The target is a PilZ domain-containing protein from Myxococcota.

Target sequence: MSHFRAHERRSVRLPVDLVGQRSGASSRGLVIDVSLAGAGLETEEALLAGEHLTISFATPTLWDPLVVMAVVAWAQPPQWIDAPEAGGRGRLVARAGVQFEFAAPADVLAMFDMLSAL

Starting antibody Fv, numbered sequentially along each chain: VH: QVQLQESGPGLVKPSETLSLTCTVSGYSILGIDPWGWIRQPPGKGLEWIGSIFDSESPYYNPSLKTRVTISVDTSKNQFSLKLSSVTAADTAVYYCARLYRRLPPKPGVPRKPNFIWGQGTMVTVSS VL: QSALTQPPSASGSPGQSVTISCTGTSSDIGDGNGVSWYQQHPGKAPKLMIYEVSKRPSGVPDRFSGSKSGNTASLTVSGLQAEDEADYYCSSRLKEPRLVFGGGTKLTVL

Folding the sequences together gives this model.
Amino acid sequence: MSHFRAHERRSVRLPVDLVGQRSGASSRGLVIDVSLAGAGLETEEALLAGEHLTISFATPTLWDPLVVMAVVAWAQPPQWIDAPEAGGRGRLVARAGVQFEFAAPADVLAMFDMLSAL
Amino acid sequence: QVQLQESGPGLVKPSETLSLTCTVSGYSILGIDPWGWIRQPPGKGLEWIGSIFDSESPYYNPSLKTRVTISVDTSKNQFSLKLSSVTAADTAVYYCARLYRRLPPKPGVPRKPNFIWGQGTMVTVSS
Amino acid sequence: QSALTQPPSASGSPGQSVTISCTGTSSDIGDGNGVSWYQQHPGKAPKLMIYEVSKRPSGVPDRFSGSKSGNTASLTVSGLQAEDEADYYCSSRLKEPRLVFGGGTKLTVL
Repeated sequence: MSHFRAHERRSVRLPVDLVGQRSGASSRGLVIDVSLAGAGLETEEALLAGEHLTISFATPTLWDPLVVMAVVAWAQPPQWIDAPEAGGRGRLVARAGVQFEFAAPADVLAMFDMLSAL
Repeated sequence: QVQLQESGPGLVKPSETLSLTCTVSGYSILGIDPWGWIRQPPGKGLEWIGSIFDSESPYYNPSLKTRVTISVDTSKNQFSLKLSSVTAADTAVYYCARLYRRLPPKPGVPRKPNFIWGQGTMVTVSS
Repeated sequence: QSALTQPPSASGSPGQSVTISCTGTSSDIGDGNGVSWYQQHPGKAPKLMIYEVSKRPSGVPDRFSGSKSGNTASLTVSGLQAEDEADYYCSSRLKEPRLVFGGGTKLTVL
């Protein structure tokens, strides 16, 4: 599967909240790389290519998350991996790539500012 | 159902360290929610002590900053307060909380704000 | 010291309306966004009544309303009932980030 590589990608470990159109449910994810164009995700539940998501990023200097729309460009089924944040046994993790969808120039600027602070 | 429960000693001697733990059930503290400590001296108002964001980034009330530490134990789904060098002025009810943040909309479901207080625990500082 | 100023007390008779003010600076109220109001009965934890200036959580009666003008936020309780007798606190989320509270207003129902 191709990744979105329009801009420099940064390796990160950023917790995010996801809201998907497929189920309408909230779920948690981990962003493992990010650029202005998109991100790589690890989730506990598999995503579907073509699914639209709302992604909420933590911003330590602001109370409210940075909220970005995205579309799933590719998704893999869950695989067993070590649990980096839990310190215990491994766990099932699904990987996916998303492409950001910005509605206005201010949204692009907000993402740019967030990435510059990393 | 998300629940927060404070625990720790109800009595602390002056000059010692006050130590409290908030146990969160029904919800993972690993994520983007701000988790905080708020206190209320008897007969007085509410005072924000501090918050921790993204499980790693603590921010503290400037008036307490030199004496306070907030930390997270994700394996136990807990976050903690330590307040050093306590005096009688630190006698209060201590609340843990999931603090308000704006939530993205869900399709077809109006969301409640994500704010939740614990029930509070009284801590008395006395010799 | 509180960054937000509230009157220490307010009162009204059943069925009347009472407004409680919460005044700060532009950085406290004007730009801070997310002014909230909490109700606290004796011996109980505070209950969120208003968030984001004027929004009510599910289960809060519409006789509780919030507003803001300049650097002053207001909580209005209409149709006052005996159970509304409580302490009321405003709060604001500041950009640093910090959370500040008003000193509280004791509302008495006469």

All structures and outcomes here are computed predictions, not experimental measurements.

## Variant 1: H:31

The first replacement is G to E at position H:31 (H: and L: mark the binder's heavy and light chains; target residues have no prefix). This CDR-H1 glycine only grazes target P15 and R28. The variant comes out behind in the prediction, so the starting design remains the reference, meaning the best so far. The model cannot place the variant reliably; glutamate may be too large for this spot.

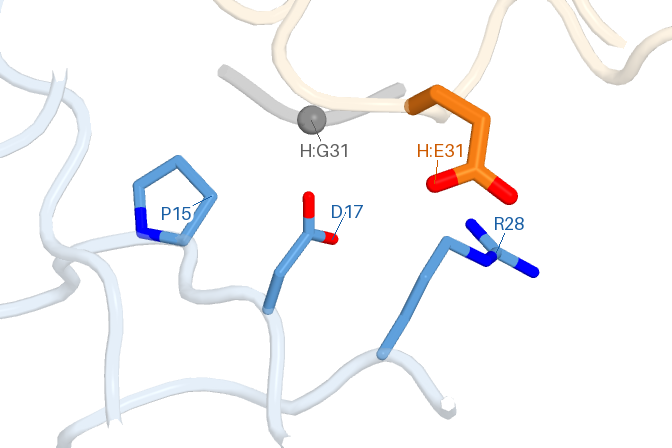
G to E at position H:31 near target P15, D17 and R28, with the old side chain gray, the new one orange and the target blue. The close-ups each come from a single predicted structure, whose polar contacts are dashed; the text counts only contacts that most of the models share.

## Variant 2: H:28 and H:59

S to I at position H:28 accompanies Y to F at position H:59. The serine's backbone hydrogen-bonds to target R28, while the tyrosine rests against P60 and bonds to its backbone. By the model, this variant is less likely to bind. H:I28 keeps its backbone bond, but H:F59, lacking a hydroxyl, retains only the packing. The salt bridge from H:D33 to R28 also disappears, and either loss could matter.

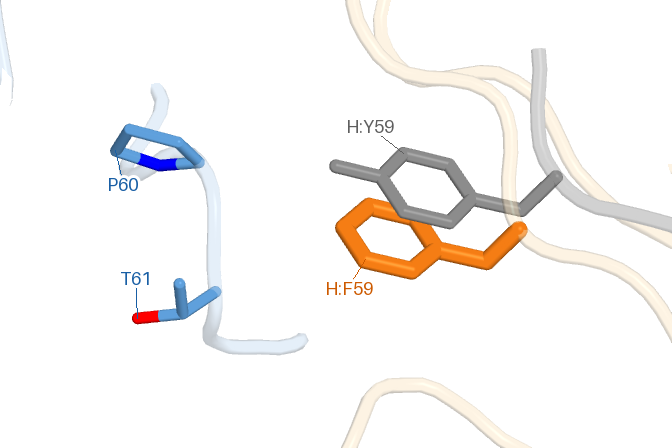
Y to F at position H:59, beside target P60 and T61.

## Variant 3: H:99 and H:106

CDR-H3 receives L to R at position H:99 and K to R at position H:106. The leucine lies against target W63, and the lysine hydrogen-bonds to S26. The result is expected to be a much weaker binder. Its placement is uncertain; burying a charge beside tryptophan could be costly, though the two effects cannot be separated.

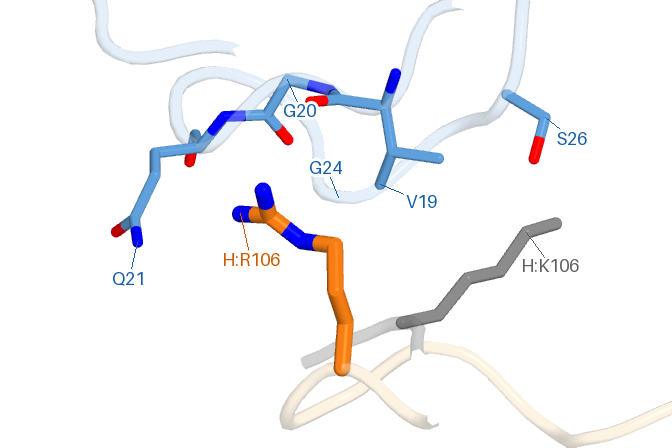
K to R at position H:106, overlaid on the reference pose near target Q21, G24 and S26.

## Variant 4: L:93

R to N at position L:93 alters a residue that both lies against target W63 and forms a salt bridge with D64. This variant is far inferior by the score. No dependable pose emerges, but short, neutral asparagine probably cannot replace arginine's reach and charge.

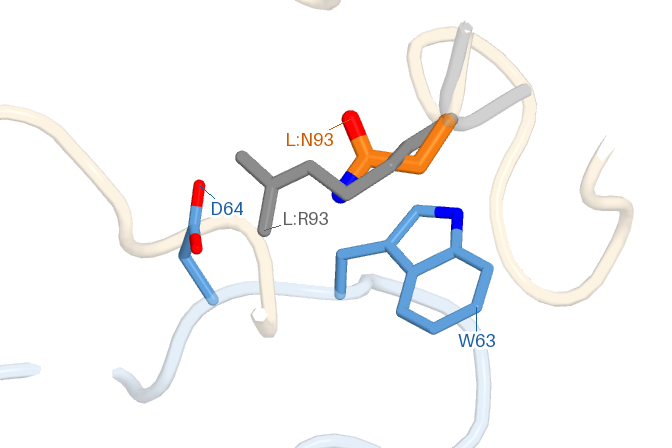
R to N at position L:93, overlaid on the reference pose with target W63 and D64.

## Variant 5: H:99 and H:104

L to I at position H:99 is paired with P to Q at position H:104. The old residues touch target W63 and T54, respectively. The prediction puts this pair far behind and leaves its contacts unresolved. Isoleucine's different branching may fit W63 poorly, or losing proline may loosen the loop.

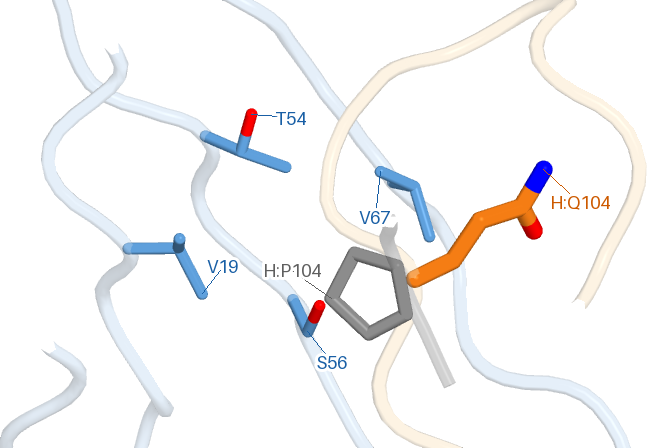
P to Q at position H:104, near target V19, T54 and S56.

## Variant 6: H:32 and H:99

The replacements are I to F at position H:32 and L to F at position H:99. The isoleucine nestles among target D17, S56, A58 and P65, and the leucine meets W63. A weaker binder is expected. With no trustworthy pose, crowding by one or both rings is only a plausible explanation.

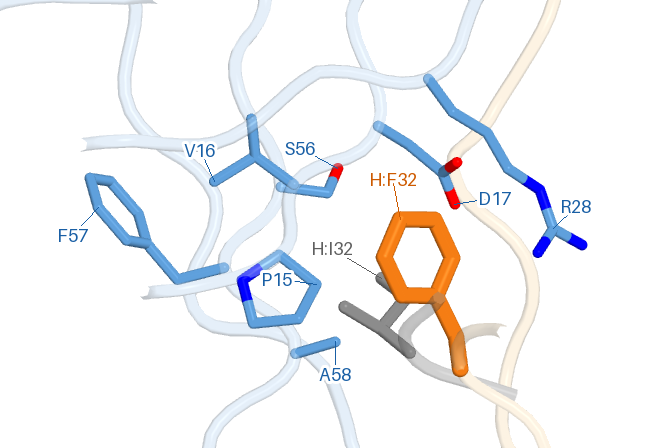
I to F at position H:32, among target D17, S56, F57 and A58.

## Variant 7: H:59

Y to H at position H:59 changes the CDR-H2 tyrosine that touches target P60 and bonds to its backbone. The variant comes out ahead in the prediction and becomes the reference. Histidine keeps the hydrogen bond and gives up the packing, the reverse of phenylalanine in variant 2. This suggests the bond matters more, although the contacts do not explain why histidine surpasses tyrosine.

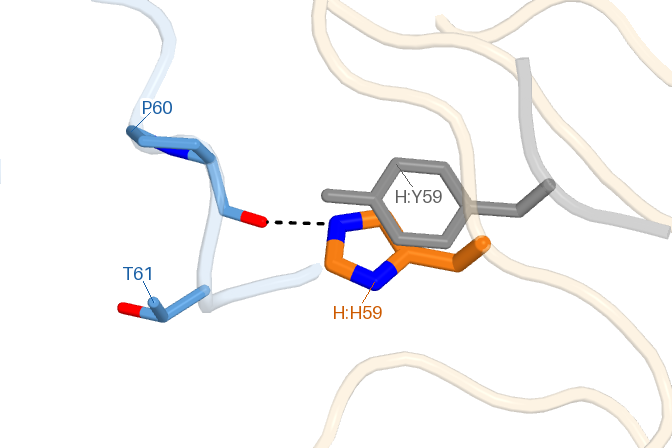
Y to H at position H:59, beside target P60 and T61.

## Variant 8: H:30 and H:56

L to I at position H:30 comes with E to Y at position H:56. The leucine's backbone bonds to target R28, whereas the glutamate has no lasting contact. By the model, the variant is more likely to bind, and both replacements carry forward.

H:I30 keeps the bond and adds contact with P15. H:Y56 hydrogen-bonds to the A58 backbone and lies across A58, T59, P60 and L118. A broad ring with a polar tip plausibly suits this largely nonpolar patch, but either replacement may contribute.

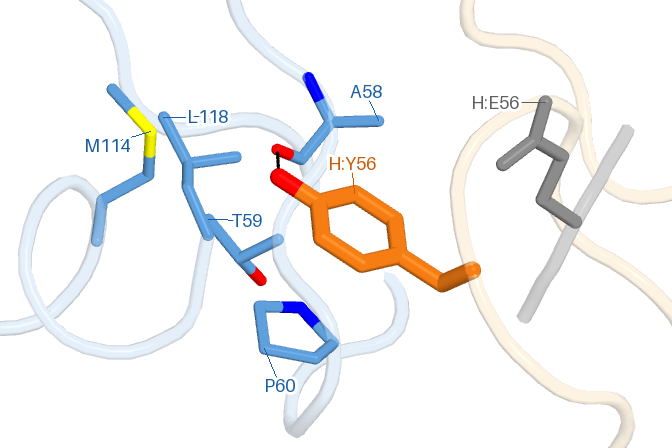
E to Y at position H:56, with target A58, T59, P60 and L118.

## Variant 9: H:32 and L:93

I to L at position H:32 joins R to F at position L:93. The isoleucine now touches target F57 as well as its earlier partners, and the arginine engages W63 and D64. The combination falls far behind in the prediction. Its pose is unsettled, but phenylalanine cannot form a salt bridge, and leucine's shape may fit less well.

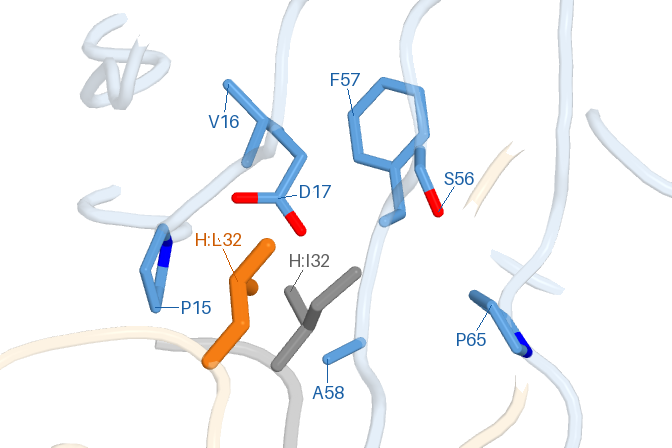
I to L at position H:32, among target D17, S56, F57, A58 and P65.

## Variant 10: L:95

K to P at position L:95 replaces a CDR-L3 lysine with no consistent target partner. The variant is about level by the score, so the reference stands. Proline brushes target T61, while H:Y56 loses its bond to A58 and its contact with T59. The contacts leave unclear why those losses cost so little.

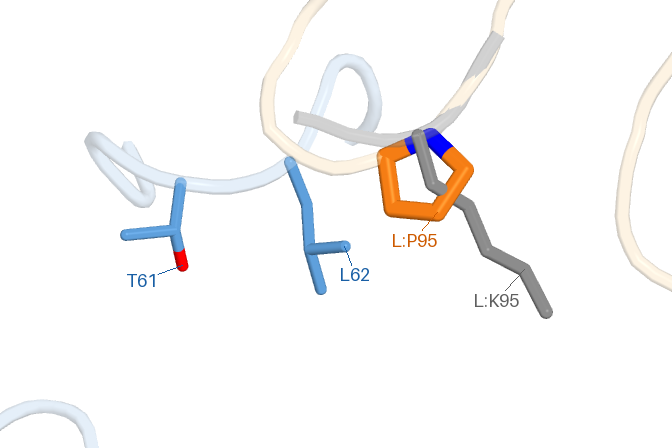
K to P at position L:95, near target T61 and L62.

## Variant 11: H:56 and H:102

Y to E at position H:56 is combined with R to M at position H:102. The tyrosine covers the patch around target A58, and the arginine holds D64 through packing, a backbone hydrogen bond and a salt bridge. The model rates this variant much less likely to bind. Neither new residue maintains a target contact, and H:I30 leaves P15. New contacts from H:I32 to V16 and H:D54 to P15 apparently cannot compensate.

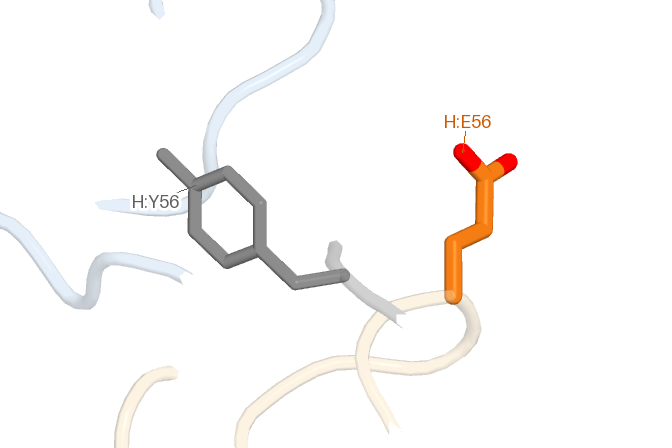
Y to E at position H:56, with the reference binder overlaid on the variant's pose.

## Variant 12: H:32

I to V at position H:32 removes one carbon from the side chain touching target D17, S56, F57, A58 and P65. A much weaker binder is predicted. Valine reaches only A58 and P65. The bonds from H:S28 to R28 and H:Y56 to A58 also vanish, as does the contact between H:I30 and P15. Isoleucine therefore seems to help seat the surrounding loops.

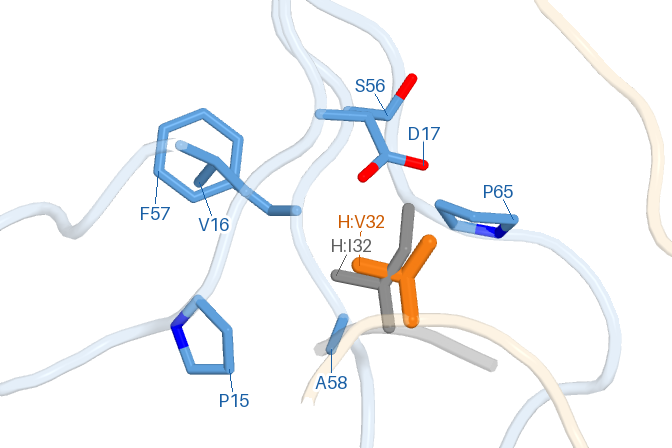
I to V at position H:32, among target D17, S56, F57, A58 and P65.

## Variant 13: H:53 and H:100

Here F to E at position H:53 accompanies Y to R at position H:100. The phenylalanine presses against target W63, which the tyrosine only skims. By the score, the variant is far inferior. It has no reliable pose; exchanging aromatic rings for charges probably spoils the tryptophan's nonpolar surroundings.

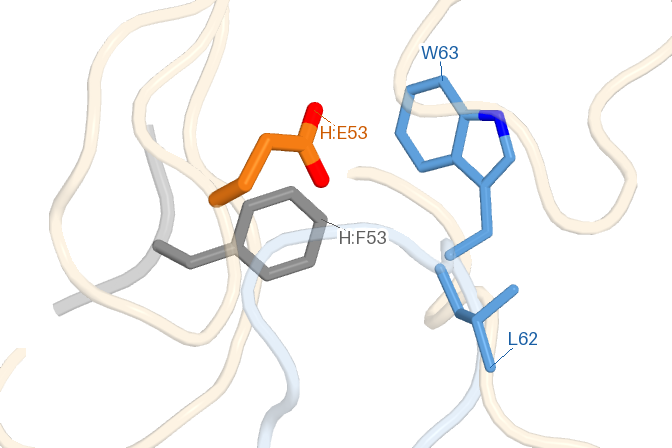
F to E at position H:53, overlaid on the reference pose with target L62 and W63.

## Variant 14: L:95 and L:96

K to P at position L:95 is paired with E to G at position L:96. Neither old residue holds a steady target contact. The variant is superior by the score, and both replacements are kept. L:P95 now rests against target L62, and L:G96 forms a backbone-to-backbone hydrogen bond with T61. Since proline alone makes little difference, glycine appears to tip the balance, perhaps letting the loop bend into a shape where both can engage.

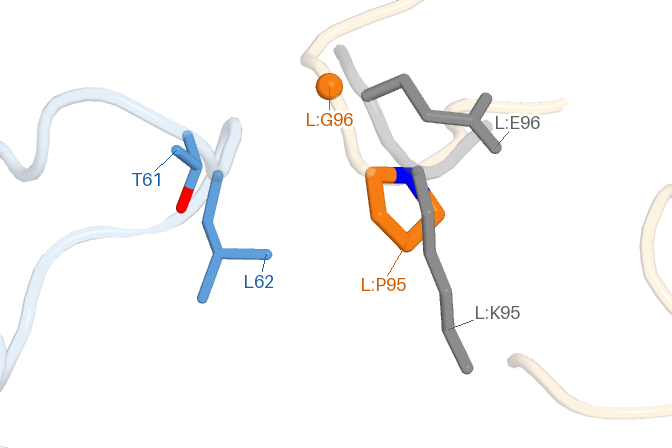
K to P at position L:95 and E to G at position L:96, beside target T61 and L62.

## What the predictions favor

Variant 14 is the overall best and is expected to be a much stronger binder than the start, with moderate confidence in its modelled interface. It carries H:I30, H:Y56, H:H59, L:P95 and L:G96.

Final sequence: VH: QVQLQESGPGLVKPSETLSLTCTVSGYSIIGIDPWGWIRQPPGKGLEWIGSIFDSYSPHYNPSLKTRVTISVDTSKNQFSLKLSSVTAADTAVYYCARLYRRLPPKPGVPRKPNFIWGQGTMVTVSS VL: QSALTQPPSASGSPGQSVTISCTGTSSDIGDGNGVSWYQQHPGKAPKLMIYEVSKRPSGVPDRFSGSKSGNTASLTVSGLQAEDEADYYCSSRLPGPRLVFGGGTKLTVL

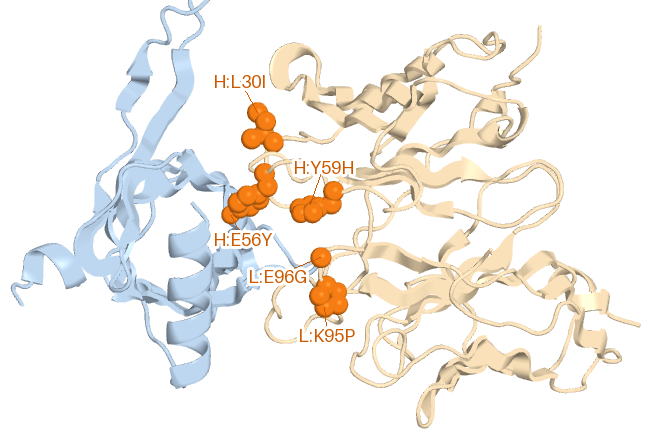
The final complex, with the target pale blue, the binder pale orange and side chains that differ from the start as orange spheres.

The predictions favor enclosing target W63 with nonpolar side chains, including H:P34, H:F53, H:L99, L:P97 and L:L99. Complementary charges also span the interface: L:R93 and H:R102 pair with D64, H:R101 with D17, and H:D33 with R28. Isoleucine is preferred at H:32, and histidine at H:59, where it bonds to the P60 backbone. Further predicted gains come from two pairs: branched H:I30 with aromatic H:Y56, and rigid L:P95 with flexible L:G96.

The model disfavors shortening H:I32, putting glutamate at H:31 and giving up arginine at L:93. Less certainly, because these replacements come in pairs, it also argues against new charges or reshaped side chains at H:53 and H:99, and against losing the polar contacts at H:59 and H:102.